Design review: a minibinder against a bacterial PatA-like N-terminal domain

The binder covers a mostly helical surface of a bacterial PatA-like N-terminal domain-containing protein, where hydrophobic side chains lie among polar and charged ones.

Target sequence: MAHFADGYTLEDILLITSLQKKTGELTLEAEKGRGTLRFLNGNIVDSDAPSSTPLGDLLIQKGFLTREDVAASLAKQKNESINRRLGKIFVETGRVEPDCIQSMVREQIFAAIQDFSTWRNVYFSFHEKEIIPSDDIHVTLTDIIERMAQD

The 93-residue starting binder: SRRRRRYRRFRRFLSLLYVLYLAFLEERAARDDDGDEPDVEEEEELLENLRDALDEFREALDEGPSRRALRKARRALRRAARYAGRLERFQRR

This is the structural model for those sequences.
Amino acid sequence: MAHFADGYTLEDILLITSLQKKTGELTLEAEKGRGTLRFLNGNIVDSDAPSSTPLGDLLIQKGFLTREDVAASLAKQKNESINRRLGKIFVETGRVEPDCIQSMVREQIFAAIQDFSTWRNVYFSFHEKEIIPSDDIHVTLTDIIERMAQD
Amino acid sequence: SRRRRRYRRFRRFLSLLYVLYLAFLEERAARDDDGDEPDVEEEEELLENLRDALDEFREALDEGPSRRALRKARRALRRAARYAGRLERFQRR
């Protein structure tokens, strides 16, 4: 585990993780709450932010899955001997296309980063660890810059 | 102000992209490839285009935080980010 000294911005940390091709979990802690970004070889593959809507809830809101479908998928994920991404389990239901999951997860990552960029006095720490592979989901630093340039 | 905040953000992006550009240059130089091969020519064209887009971005920001300058900077930034993304995919192999 490593933590960053005061004065680092989120952008600095994204650059460092990208250049060093780090794999692991970045934790952000501030008055607004606690967030995470998960990296595989320098690319972001997952996020968790207080302002984000969980993937299961988004699928319910859009009418792809019922609450019971999501609960069953979560139970399946918990009971499996290997740790798989929830989106992949949702696709196996046959009710959601992989591209839809990819797009939703990418949007969650962009929204999380935009939220985190408004946080102040953030304590950053990084834990190197195995990250569940993402076949089709990856967000690069250049993707983030391009998205933020549109606003 | 919102415009001044955007200007400062764009200045940070310029710095980040120049660092990425230098990293792409270092990666290209580390591969002792023949400069006449088509793959090398494509990579070098992307590097040149990225540099040109970054120079345009810097020049637009050097005009100041006016609305007109920020629109020019945003267009150059988007081009630079696109070329950087293509380079990153090219070099990942």

All structures and outcomes here are computed, and no affinity has been measured. Changes are always to the binder.

The first design is L16D+L20S+R79Q+G85V. In helix 1, L16 rests on target E11, L15 and I145, and L20 on L15. In helix 3, G85 grazes target T142 and R79 has no steady partner. With these changes, predicted affinity drops sharply. No reliable complex emerges, plausibly because aspartate and serine cover hydrophobic surface poorly.

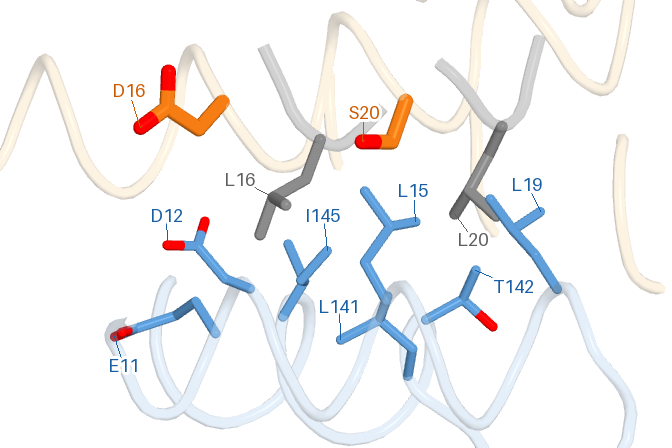
L16D+L20S overlaid on the earlier pose near target E11, L15 and I145, with old side chains gray, new ones orange and target residues blue. Each close-up shows one of several predicted models, with close polar atoms joined by dashes; the description keeps to bonds found in a majority of the models.

F13V+L20Q+L50K alters F13, which lies against target I145 and M148, along with L20 over target L15 and the noncontacting L50 in helix 2. For this binder, the set is predicted to hinder binding severely. Its placement becomes uncertain, perhaps from lost hydrophobic coverage.

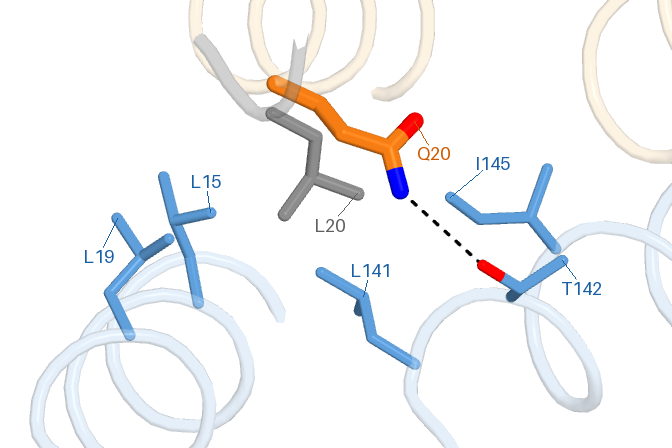
L20Q near target L15, L141 and T142.

L16M+F24Q+L25V replaces the leucine on target E11, L15 and I145, plus two helix 1 residues outside the interface. According to the structural model, binding increases, and this becomes the running best. M16 keeps E11 and I145 and trades L15 for L141. Binder R12 gains a salt bridge to target E11, while F13 reaches target A149 and V19 target L19. Flexible, nonpolar methionine may help the helix settle, though its effect is not isolated.

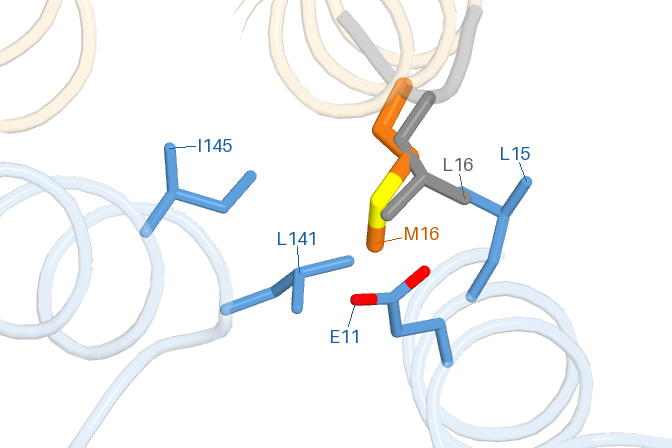
L16M among target E11, L15, L141 and I145.

Next comes R6Y+F10T+R12Q+E88Q. R6 skims target D151, F10 meets A149, R12 pairs with E11, and E88, in helix 3, hydrogen-bonds to T140. The predicted call is greatly reduced binding. No dependable pose remains, and neutralizing R12 and E88 may contribute.

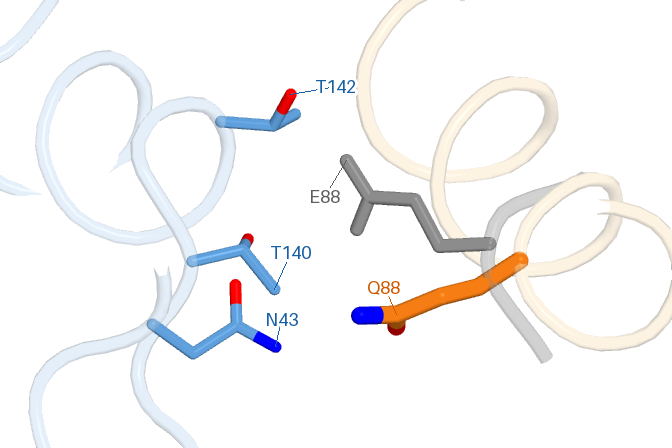
E88Q overlaid on the earlier pose near target N43, T140 and T142.

In F13V+L20Q+L50K+A81I, the outgoing F13 covers target I145, M148 and A149, L20 covers L15 and L141, and A81 meets E146, while L50 is off the interface. Where these changes are made, predicted affinity climbs, giving a new running best. V13 retains M148 and A149, Q20 lies on L141 and hydrogen-bonds to T142, and I81 stays on E146. Binder R9 gains target A149, M16 shifts from L141 to M148, and A23 takes over target L19 from V19. Three of these changes fared badly together earlier, so the difference presumably lies in the bulkier I81, the inherited L16M+F24Q+L25V, or both.

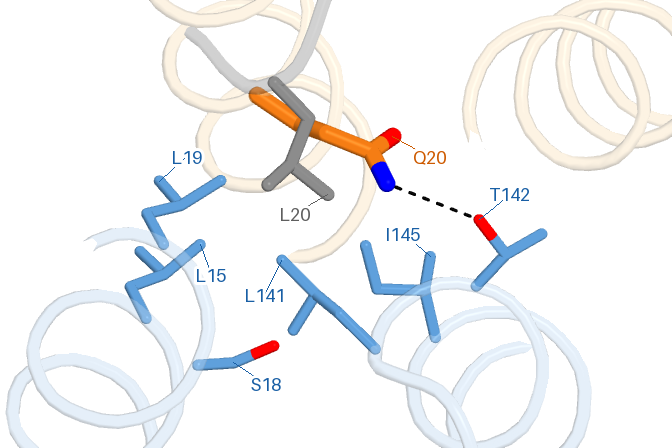
L20Q beside target L15, L19, L141 and T142.

V19I+A30I+P38D enlarges a side chain on target L15 and changes two with no lasting target contact. For this binder, the combination is predicted to be roughly binding-neutral, and it is not kept. I19 still rests on L15, so its extra carbon apparently adds little.

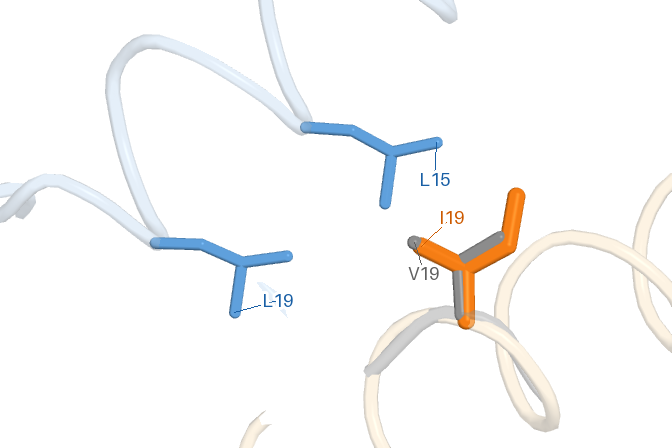
V19I beside target L15 and L19.

M16Y+E27R+L77K+R92Q replaces M16, which spans target E11, L15, I145 and M148, and E27, which forms a salt bridge from helix 1 to target K21. L77 brushes target A149, and R92 brushes N43 and T140. According to the model, binding decreases greatly. Y16 loses L15 and M148, R27 bonds to the L19 backbone but sits near K21, K77 rests on A149, and Q92 grazes K21. Poorer packing and charge repulsion are likely costs.

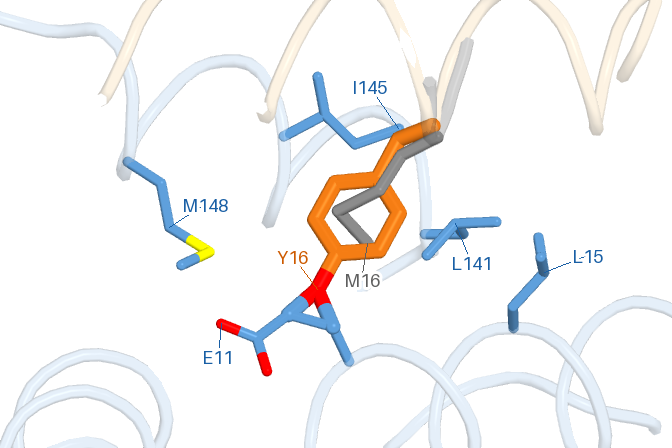
M16Y among target E11, L15, I145 and M148.

R5M+R9Y+Q20R changes the noncontacting R5, R9 on target M148 and A149, and Q20 on target L141 and T142. The prediction is much weaker binding. The binder finds no clear position, possibly because arginine is too long and charged for a site that takes leucine or glutamine.

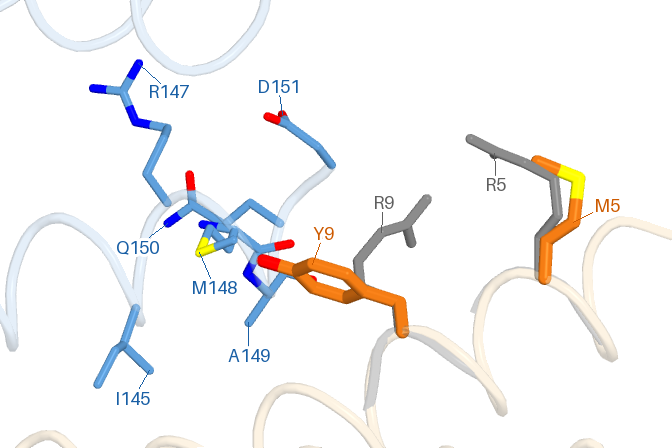
R9Y+R5M overlaid on the earlier pose near target M148, A149 and D151.

L17F+E27R+L77F alters L17 on target I145, the bridge to K21, and the light touch of L77 on A149. With these changes, computed affinity falls. F17 keeps I145 and F77 spreads over I145, E146 and A149, but R27 again puts positive charge beside K21, and binder E88 loses its bond to the target L141 backbone. These polar costs seem to outweigh the added packing.

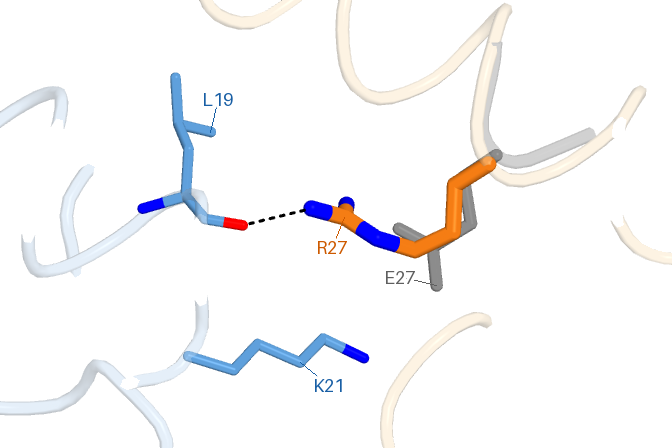
E27R beside target L19 and K21.

E27D+A84L+E88D shortens the glutamate paired with target K21 and the one hydrogen-bonded to target T140, T142 and the backbone of L141 and T142. It also enlarges A84, which grazes T142. For this binder, that is expected to hinder binding badly. L84 presses on T142, but D27 loses K21, D88 bonds only to T142, and binder Q20 loses its hydrogen bond. Aspartate probably lacks the reach to sustain the network around position 88.

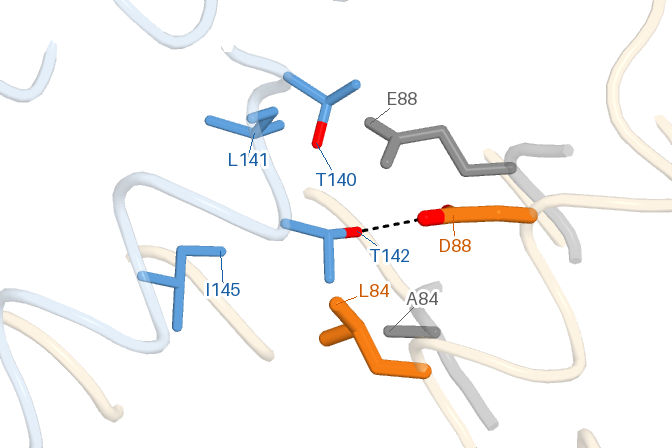
E88D+A84L near target T140, L141 and T142.

M16Y+E88A+R92E changes the methionine across target L15, I145 and M148, the glutamate bonded to T140 through T142, and the arginine skimming N43 and T140. In the structural model, binding decreases steeply. No pose is trustworthy. Alanine cannot make the glutamate's hydrogen bonds, and tyrosine may again fit poorly.

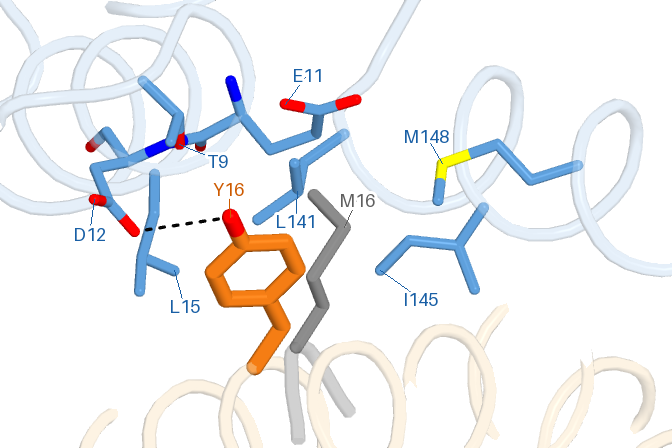
M16Y near target E11, L15, L141 and I145.

R5E+M16P+L17V+E27D alters the noncontacting R5, both M16 and L17 over target I145, and the partner of target K21. The predicted call is a large loss of binding. The complex is unresolved, with proline a likely culprit because it disrupts a helix's backbone hydrogen bonding.

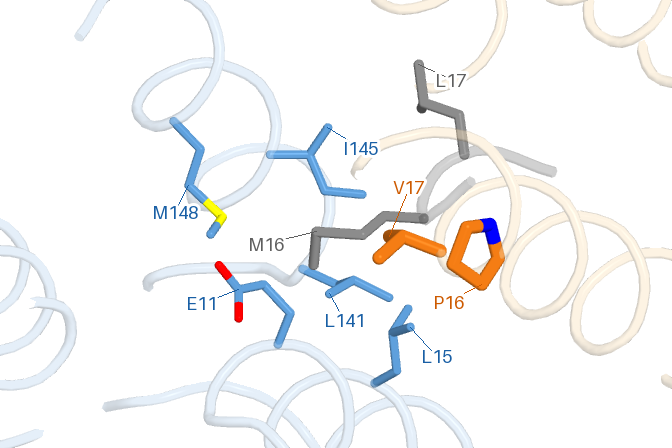
M16P+L17V overlaid on the earlier pose near target L15, I145 and M148.

R5K+R9N+L17M+E88Y changes R5 together with residues touching target M148 and A149 (R9), I145 (L17) and T140 through T142 (E88). Where this set is introduced, predicted affinity plunges. No convincing arrangement appears, perhaps because tyrosine cannot accept hydrogen bonds as a carboxylate does.

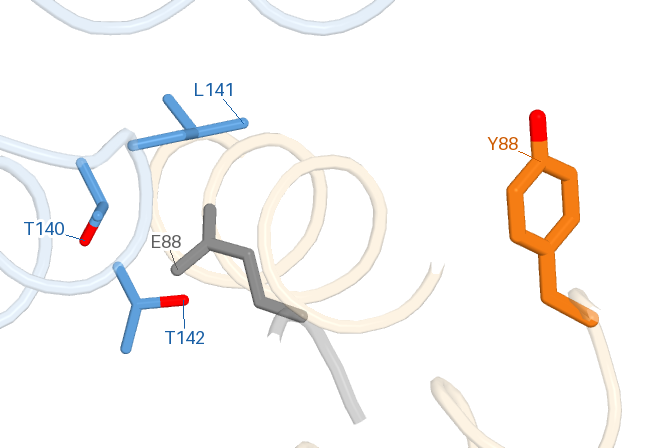
E88Y overlaid on the earlier pose near target T140, L141 and T142.

R5I+R9L+R12V+E27Y strips charges from helix 1, where R5 is free, R9 lies on target M148 and A149, R12 now just brushes E11, and E27 pairs with K21. For this binder, the changes strongly hinder modelled binding. No settled pose is available to explain why, though losing arginines may weaken attraction to this acidic target.

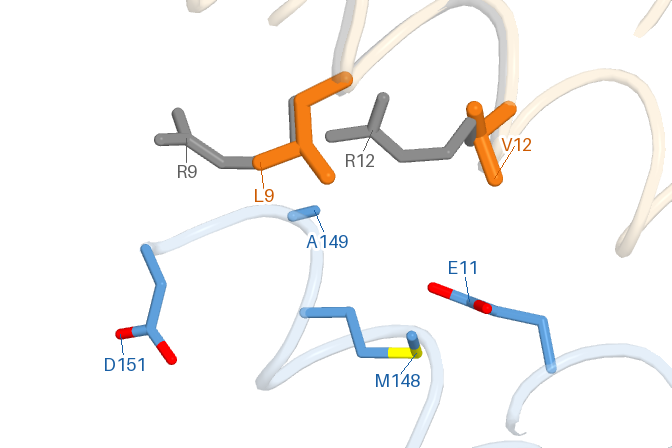
R9L+R12V overlaid on the earlier pose near target E11, M148 and A149.

F10L+E27M+A84S replaces the partner of target K21 and two residues in glancing contact, F10 with target A149 and A84 with T142. According to the model, binding is essentially unaffected, and the running best stands. L10 still skims A149 and M27 only grazes K21, while binder I81, S84 and E88 settle against T142. Either the salt bridge matters little or the new packing offsets its loss.

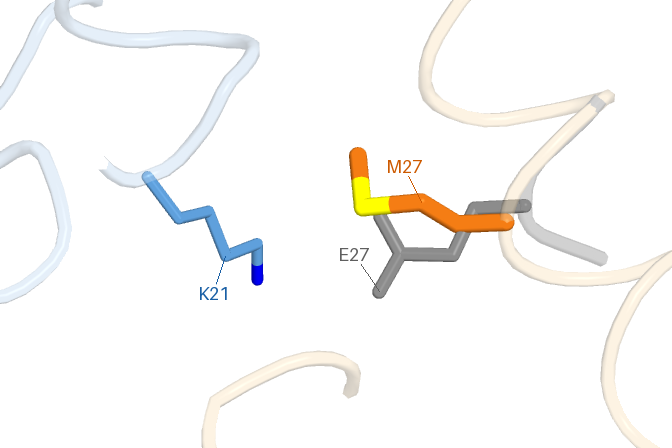
E27M beside target K21.

R9E+V13A+E27L+G85A changes R9 and V13 on target M148 and A149, the bridge to K21, and a glycine grazing T142. The computed verdict is reduced binding. E9 and A13 make only faint contact, L27 has no steady partner, and A85 still grazes T142. Thinner coverage of M148 and A149 is a reasonable explanation.

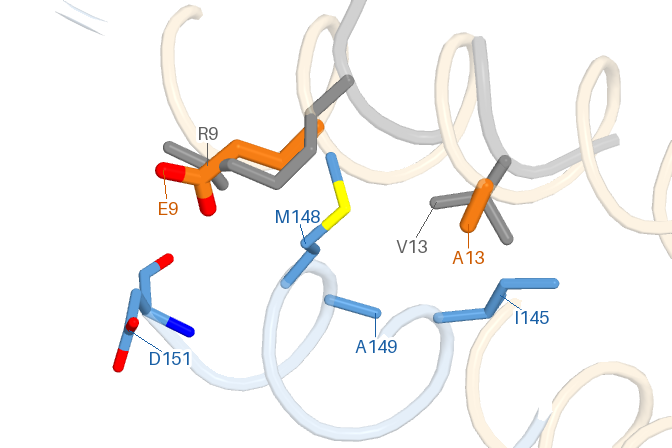
R9E+V13A near target I145, M148 and A149.

R12E+L17R+E88H alters residues beside target E11, on I145, and bonded to T140 through T142, respectively. With these changes, expected affinity falls a long way. The binder cannot be placed reliably. Repulsion from E11, a charge against I145 and lost hydrogen bonds could all contribute.

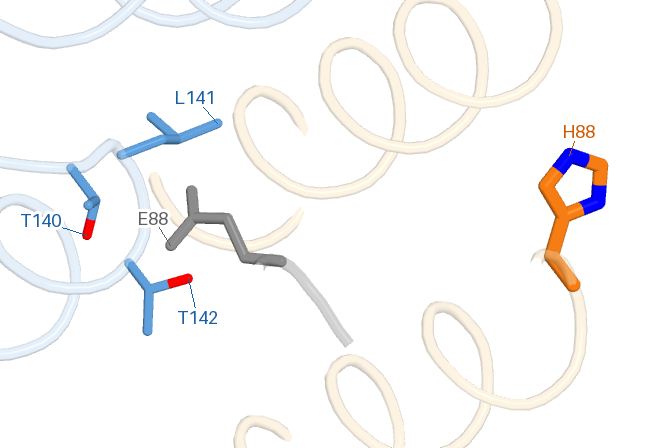
E88H overlaid on the earlier pose near target T140, L141 and T142.

R5N+V13G+E27R changes the free R5, the valine on target M148 and A149, and the glutamate paired with K21. For this binder, the set is predicted to hinder binding greatly. No firm pose results. Glycine removes packing and may loosen the helix, while arginine could repel K21.

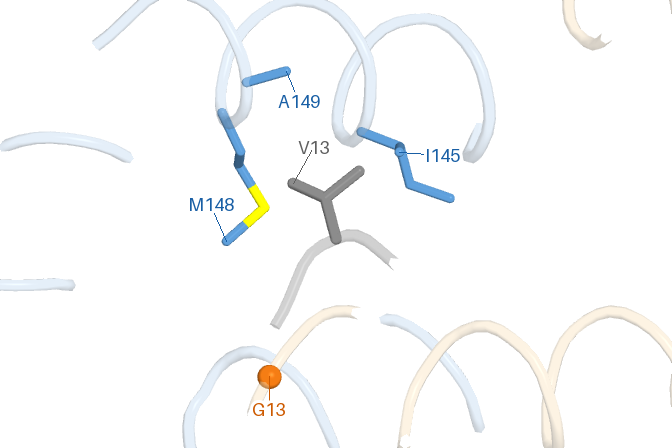
V13G overlaid on the earlier pose near target I145, M148 and A149.

The best design overall carries L16M+F24Q+L25V and F13V+L20Q+L50K+A81I. It is predicted to bind better than the start, with a confidently modelled interface.

Its sequence: SRRRRRYRRFRRVLSMLYVQYLAQVEERAARDDDGDEPDVEEEEELLENKRDALDEFREALDEGPSRRALRKARRALRRAIRYAGRLERFQRR

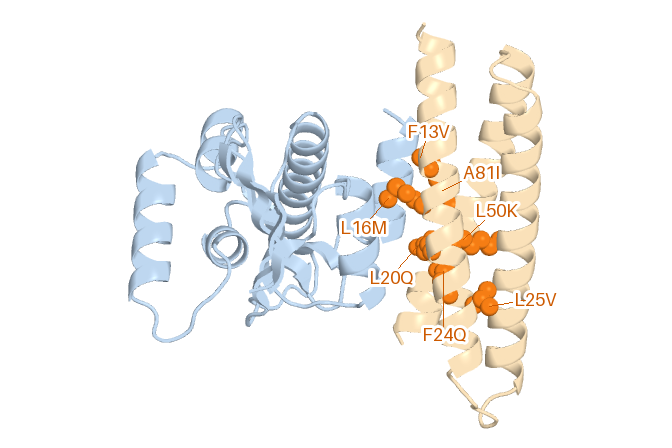
The whole final complex, with the target pale blue, the binder pale orange and side chains that differ from the start as orange spheres.

The predictions favor a binder whose helix 1 lays nonpolar, nonaromatic side chains over target L15, L19, I145, M148 and A149: methionine at 16, leucine at 17, valine at 13, valine or isoleucine at 19, and alanine at 23, with the long side chain of R9 at the edge. They also favor hydrogen bonds to target T140 through T142, chiefly from glutamate at 88. Glutamine at 20 adds to these, but it and V13 succeed only in a background that includes M16 and the I81 that rests on target E146. Glutamate at 27 suits target K21 but appears replaceable.

Because the changes come in groups, the warnings are inferences. The predictions argue against replacing E88, placing arginine at 17, 20 or 27, using aspartate, tyrosine or proline at 16, giving up R9, or shrinking position 13 below valine.